# Side-chain swaps in a nanobody against human KIAA0049

The nanobody covers a surface of the human KIAA0049 protein made up of a β-strand, the loop after it and one face of a neighbouring helix. All structures here are models, and every effect on binding is computed from them rather than measured.

Target sequence: GSSGSSGPHSMEPQVTLNVTFKNEIQSFLVSDPENTTWADIEAMVKVSFDLNTIQIKYLDEENEEVSINSQGEYEEALKMAVKQGNQLQMQVHEGSGPSSG

Starting nanobody: QVQLQESGGGLVQAGGSLRLSCAASGNVRGINLMGWYRQAPGKEREFVAGIGRSVTAYADSVKGRFTISRDNAKNTVYLQMNSLKPEDTAVYYCAAWDELLFRNYWGQGTQVTVSS

Here is the predicted structure of the unmutated complex.
Amino acid sequence: GSSGSSGPHSMEPQVTLNVTFKNEIQSFLVSDPENTTWADIEAMVKVSFDLNTIQIKYLDEENEEVSINSQGEYEEALKMAVKQGNQLQMQVHEGSGPSSG
Amino acid sequence: QVQLQESGGGLVQAGGSLRLSCAASGNVRGINLMGWYRQAPGKEREFVAGIGRSVTAYADSVKGRFTISRDNAKNTVYLQMNSLKPEDTAVYYCAAWDELLFRNYWGQGTQVTVSS
């Protein structure tokens, strides 16, 4: 039997952020969402894509573009991810620099 | 300066497993993010996996087969590579990001060869 009604282990902390930059996709696994800061996510995105300045956006349930610029906005993105099966698609854009790179 | 020492590479049959280790030493105070990149002959270096305080990241090509982990007490990061394929053949480099100095550090690399 595989009925899962019983079980003291009912936590679902893990969220997957599927982050795309141009043609590169990376999966970010957030194993403890309550203890993950936006700064940690931003730093990992910068390192993994080798970028210095970034802007991260996702689409909400109404297909409206939402930018993430703070811890609070990141927490809203996590709520959206839970609604979508503990995952969220995100787009990364390289931010403006003072000169072309 | 931060020094990174990789180990665990070698020759393995397709379908097999290897576990890579990367030990960081020196002034590691600013090191929060560590990870693995790889470069196959004639190809560009590519990101494989990374680990920070509360997040891990994987390239799409290795997700589900590779697992990155970290021993905070030893400043060591591991890459468990399962279900290896010949296309995984590459030199694997450990990297660390110093958030205080905004610098990347690289190890010398360890060869992984997956035979069919």

Numbering is sequential along each chain and follows no antibody scheme. Each variant is compared with the parent, the best design so far. Swapped residues always belong to the nanobody.

## Gly52Leu

Gly52, in CDR2, only grazes the target's Met44. With leucine here, the modelled interaction gets stronger, and this variant becomes the parent. Leu52 packs against the target's Asp40, probably filling space beside the helix that glycine leaves empty, although the nanobody's Val55 loses contact with target Phe28.

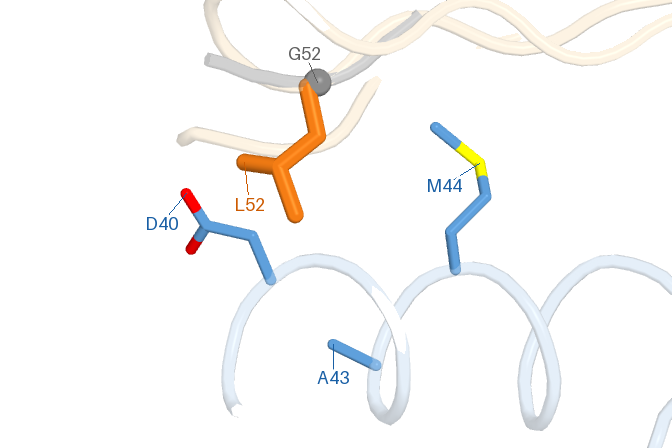
Gly52Leu beside target Asp40, Ala43 and Met44, with the old side chain gray, the new one orange and target residues blue. Each close-up shows one of several predicted models, with close polar atoms joined by dashes; the description keeps to bonds found in a majority of the models.

## Ala59Leu

Ala59 lightly brushes the target's Ile25 and Gln26. The variant ranks about level with the parent and is set aside. Leu59 reaches target Glu24, a charged residue that may offer a hydrophobic side chain little.

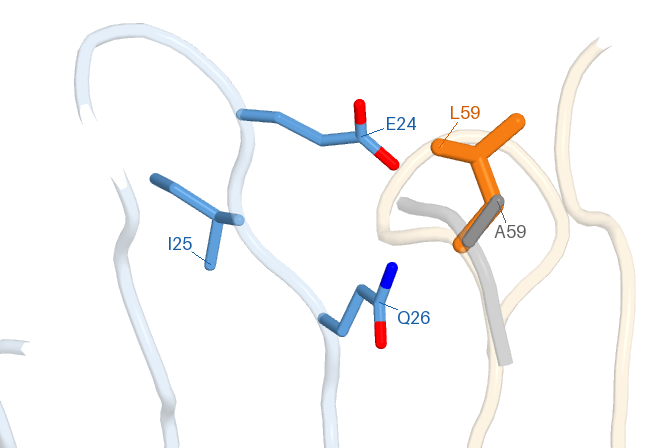
Ala59Leu with target Glu24, Ile25 and Gln26.

## Ser54Thr and Thr56Ala

Ser54 hydrogen-bonds to the target's Ser31 and Thr36, while Thr56 pairs backbone to backbone with target Leu29. Predicted binding is essentially unchanged, so the parent stays. Thr54 keeps the bonds and adds packing on target Asp32. Ala56 preserves the backbone pairing, which suggests that the threonine side chain is dispensable.

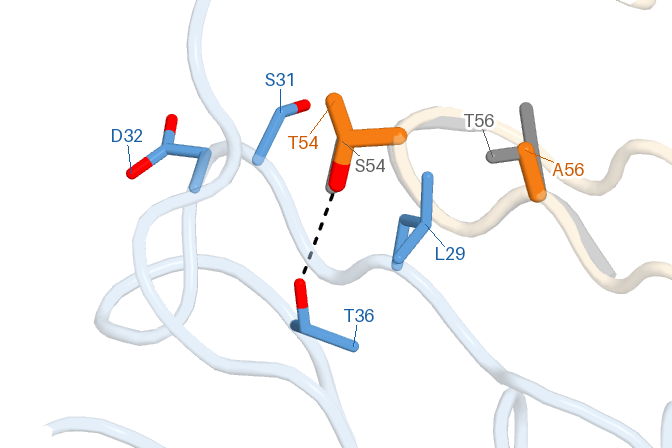
Ser54Thr and Thr56Ala near target Leu29, Ser31, Asp32 and Thr36.

## Ser54Thr and Ala57Thr

The swap of Ser54, which bonds to the target loop, now accompanies one at Ala57, which rests on the target's Phe28 and Met44. This variant ranks far worse and is dropped. Thr57 keeps that packing and bonds to the backbone of target Ser27, but Thr54 loses its backbone-to-backbone bond with target Ser31. Since Thr54 is tolerated in the previous variant, the likelier cause is crowding by the branched Thr57.

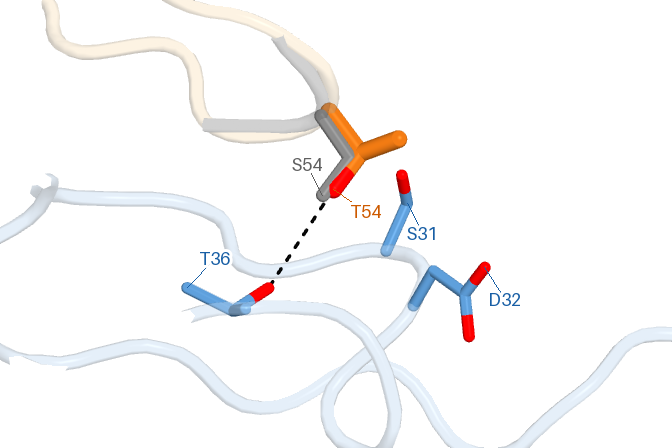
Ser54Thr with target Ser31, Asp32 and Thr36.

## Val55Lys and Thr56Pro

Val55 packs on the target's Ile41, and Thr56 makes the backbone bond to target Leu29. The variant is expected to be a much weaker binder and is discarded. Its pose is too uncertain to assign contacts. Lysine may bury a charge in a hydrophobic site, and proline lacks the amide hydrogen used in strand pairing, so either could be responsible.

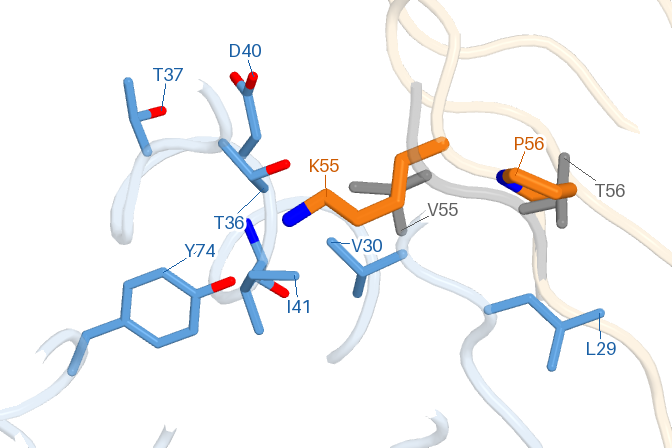
Val55Lys and Thr56Pro laid onto the parent's pose, near target Leu29, Thr36, Asp40 and Ile41.

## Gly50Ala and Glu99Met

Gly50 skims the target's Met44, and Glu99, in CDR3, has no stable contact. The ranking hardly moves, and the parent is retained. Ala50 packs on Met44 and Met99 on target Ala43. The nanobody's Leu52 and Val55 also gain contact with Met44 while Ala57 loses it, so packing may be mostly redistributed.

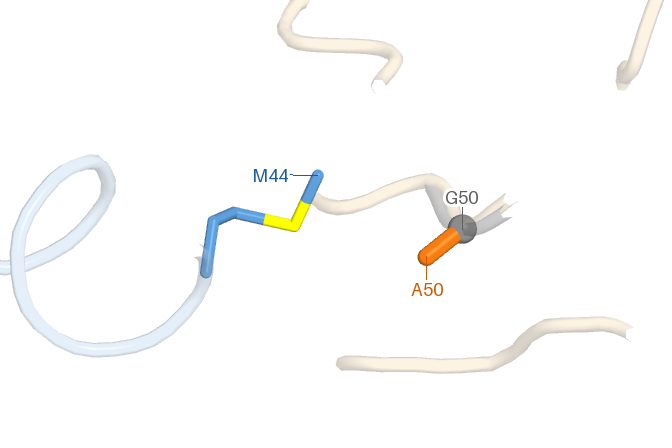
Gly50Ala with target Met44.

## Arg53Ser and Thr56Lys

Arg53 forms a salt bridge with the target's Asp40, while Thr56 pairs with the target strand at Leu29. The modelled interaction is about as strong as before, and neither swap is kept. Ser53 gives up the bridge, Lys56 retains the backbone bond, and Val55 regains target Phe28. The bridge appears expendable, unless the other changes compensate.

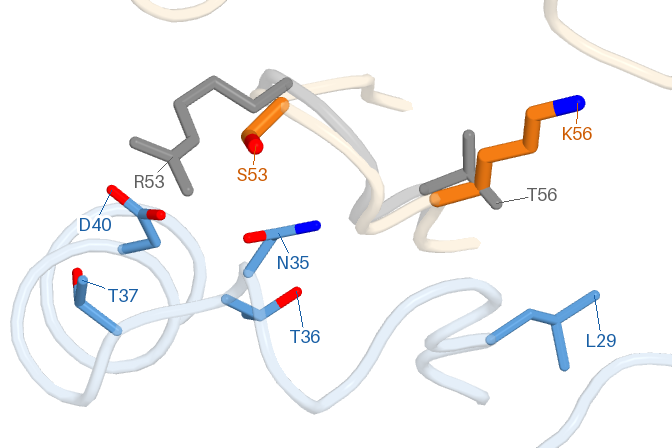
Arg53Ser and Thr56Lys near target Leu29, Thr36 and Asp40.

## Ile51Thr

Ile51 makes only glancing contact with the target's Met44. Threonine leaves the ranking about the same and is not adopted. It touches Met44 just as lightly, so this side chain probably contributes little to the interface.

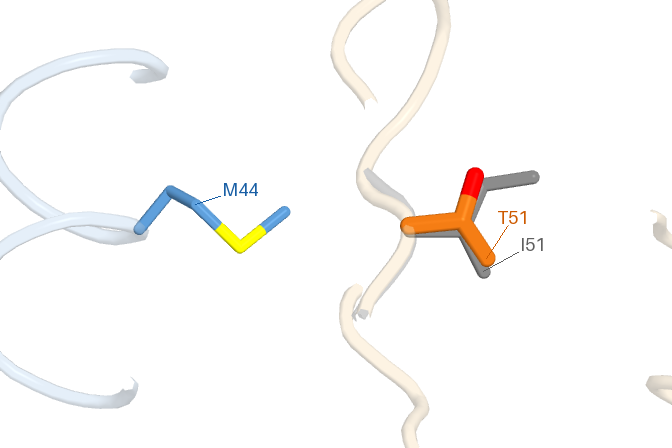
Ile51Thr with target Met44.

## Leu52Val and Ala57Lys

Leu52 lies against the target's Asp40, and Ala57 against its Phe28 and Met44. The variant is predicted to bind far more weakly, so the parent stands. No reliable pose emerges. Valine may fall short of the helix, and a long, charged lysine may not fit at 57, but the effects cannot be separated.

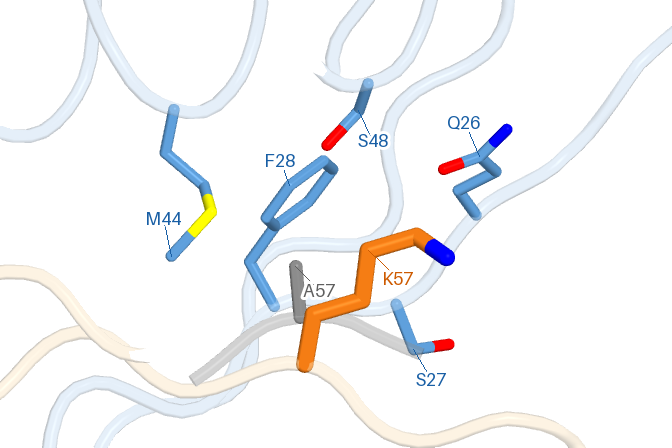
Ala57Lys with target Ser27, Phe28 and Met44.

## Val55Ile and Arg103Ser

Val55 rests on the target's Ile41, whereas Arg103, in CDR3, has no persistent partner. This variant ranks better, and both swaps pass into the new parent. Ile55 packs on target Thr36, Asp40, Ile41 and Met44, while Ser103 makes no steady contact. Fuller packing from isoleucine's extra carbon is the plausible explanation, though neither swap is tested alone.

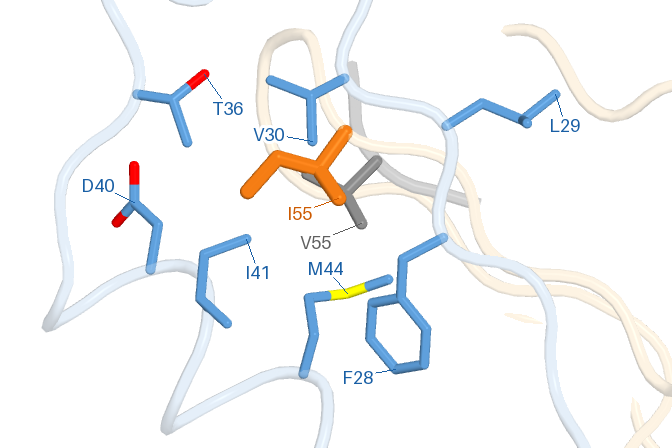
Val55Ile among target Phe28, Thr36, Asp40, Ile41 and Met44.

## Leu52Phe and Tyr58Gln

In this parent, Leu52 packs on the target's Asp40 and Met44. Tyr58 bonds through its backbone to target Ser27 and lies against Leu29. The modelled interaction gets much weaker, and the pair is rejected. Phe52 touches the same residues as leucine, while Gln58 keeps the backbone bond but loses Leu29. A poorly fitting ring at 52, the missing ring at 58, or both may be to blame.

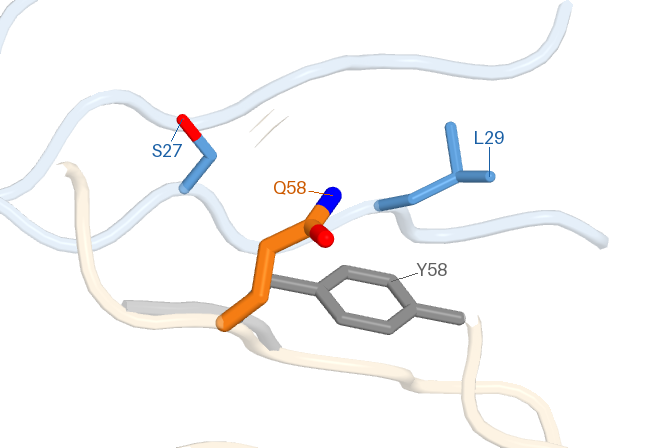
Tyr58Gln with target Ser27 and Leu29.

## Tyr58Phe

This swap removes only the hydroxyl from Tyr58, which contacts the target's Ser27 and Leu29. Predicted binding is comparable, and the parent keeps tyrosine. Phe58 holds the backbone bond and also loses Leu29, so that lost packing alone seems unlikely to explain the previous variant's fall.

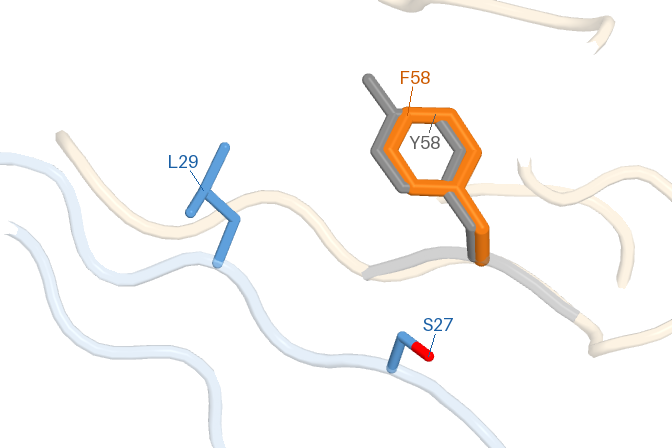
Tyr58Phe with target Ser27 and Leu29.

## Arg53Ile

Arg53, the salt-bridge partner of the target's Asp40, is here changed alone. The variant ranks worse and is not kept. Ile53 scarcely reaches Asp40. Because serine also loses the bridge without an evident penalty, albeit alongside Thr56Lys, the cost may come partly from placing a branched hydrophobic group at a polar site.

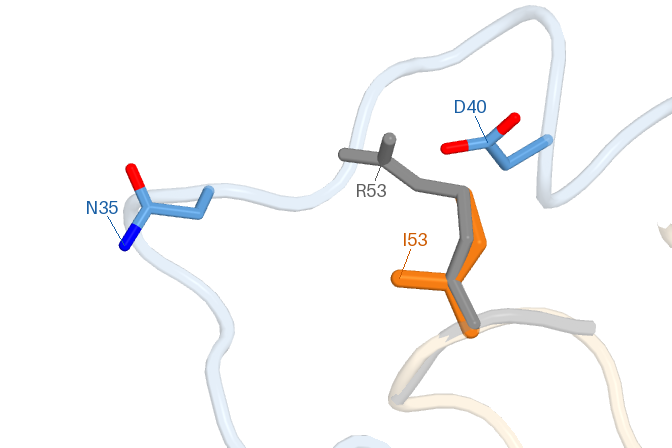
Arg53Ile with target Asn35 and Asp40.

## Leu33Ile and Ala57Gly

Leu33, in CDR1, packs on the target's Met44 and Val47, and Ala57 on its Phe28 and Met44. The variant is predicted to bind more tightly and becomes the parent. Ile33 adds contact with target Ala43, Gly57 only brushes the target, and Ile55 now reaches Phe28. Removing the methyl group may let CDR2 settle closer, consistent with the poor showing of larger residues at 57, but Ile33 could equally contribute.

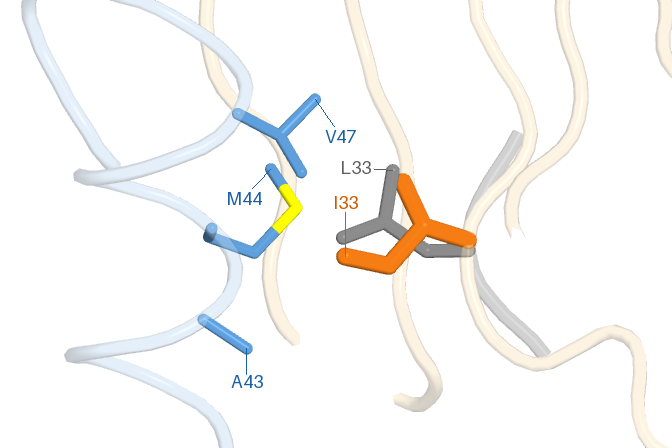
Leu33Ile with target Ala43, Met44 and Val47.

## Leu52Arg

Leu52 sits on the target's Asp40 and Met44. With arginine, the design is expected to be a weaker binder, so leucine stays. Arg52 keeps both contacts, adds target Ala43 and forms a salt bridge with Asp40. These gains do not explain the result; partly burying a charge next to the nanobody's Arg53 may cost more than the bridge returns.

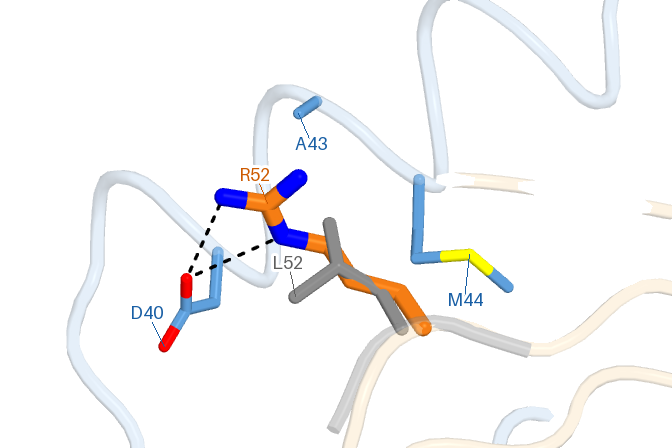
Leu52Arg with target Asp40, Ala43 and Met44.

## Leu101Ile and Asn104His

Neither Leu101 nor Asn104, both in CDR3, touches the target consistently. The variant ranks about the same and is left behind. Ile101 still has no steady contact and His104 only grazes target Val47, so both seem peripheral.

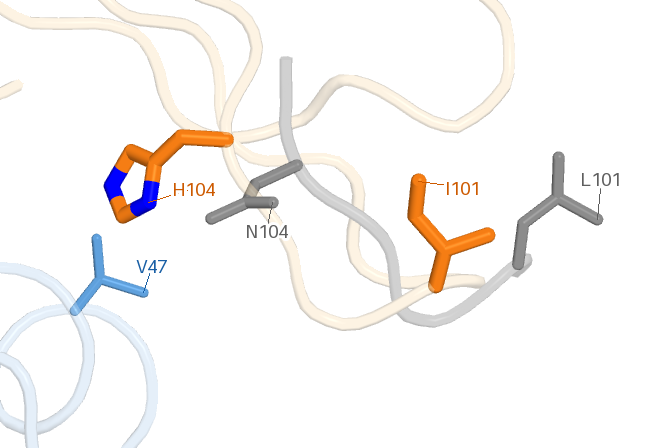
Leu101Ile and Asn104His, with target Val47.

## The resulting design

The best design carries Leu33Ile, Gly52Leu, Val55Ile, Ala57Gly and Arg103Ser. It ranks far better than the start, and its interface is predicted with confidence.

Final nanobody: QVQLQESGGGLVQAGGSLRLSCAASGNVRGINIMGWYRQAPGKEREFVAGILRSITGYADSVKGRFTISRDNAKNTVYLQMNSLKPEDTAVYYCAAWDELLFSNYWGQGTQVTVSS

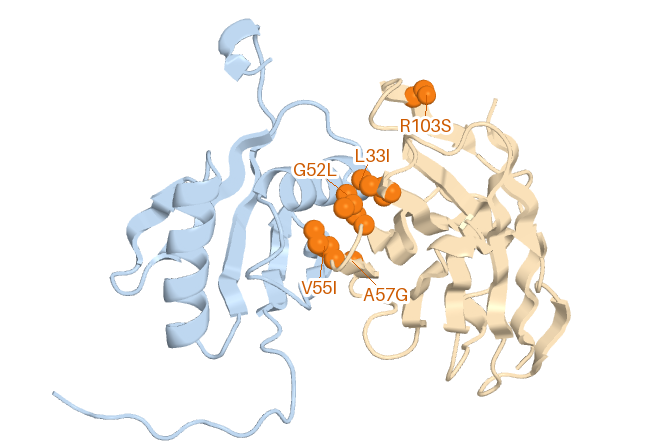
The final complex, with the target pale blue, the nanobody pale orange and side chains that differ from the start as orange spheres.

## What the target asks of a binder

The predictions favor aliphatic packing on the target helix: Leu52 on Asp40 and Met44, Ile55 between Phe28, Ile41 and Met44, and Ile33 on Ala43, Met44 and Val47. The nanobody's Trp97 and Tyr37 also engage target Val47, and its Phe47 lies on target Gln26 and Ser48, though none of these is varied.

Along the target strand, the models favor backbone pairing from nanobody positions 56, 58 and 60 to Leu29, Ser27 and Ile25. Position 56 accepts threonine, alanine or lysine, and 58 either tyrosine or phenylalanine. Position 57 appears to need glycine or alanine. Near the target loop, a small hydroxyl-bearing residue suits 54, and a polar one, such as arginine facing Asp40, suits 53.

The predictions argue against arginine at 52 and isoleucine at 53. On the less direct evidence of paired swaps, they also disfavor valine or phenylalanine at 52, lysine at 55, proline at 56, anything larger than alanine at 57 and glutamine at 58. Added contacts, even a salt bridge, do not by themselves improve predicted binding.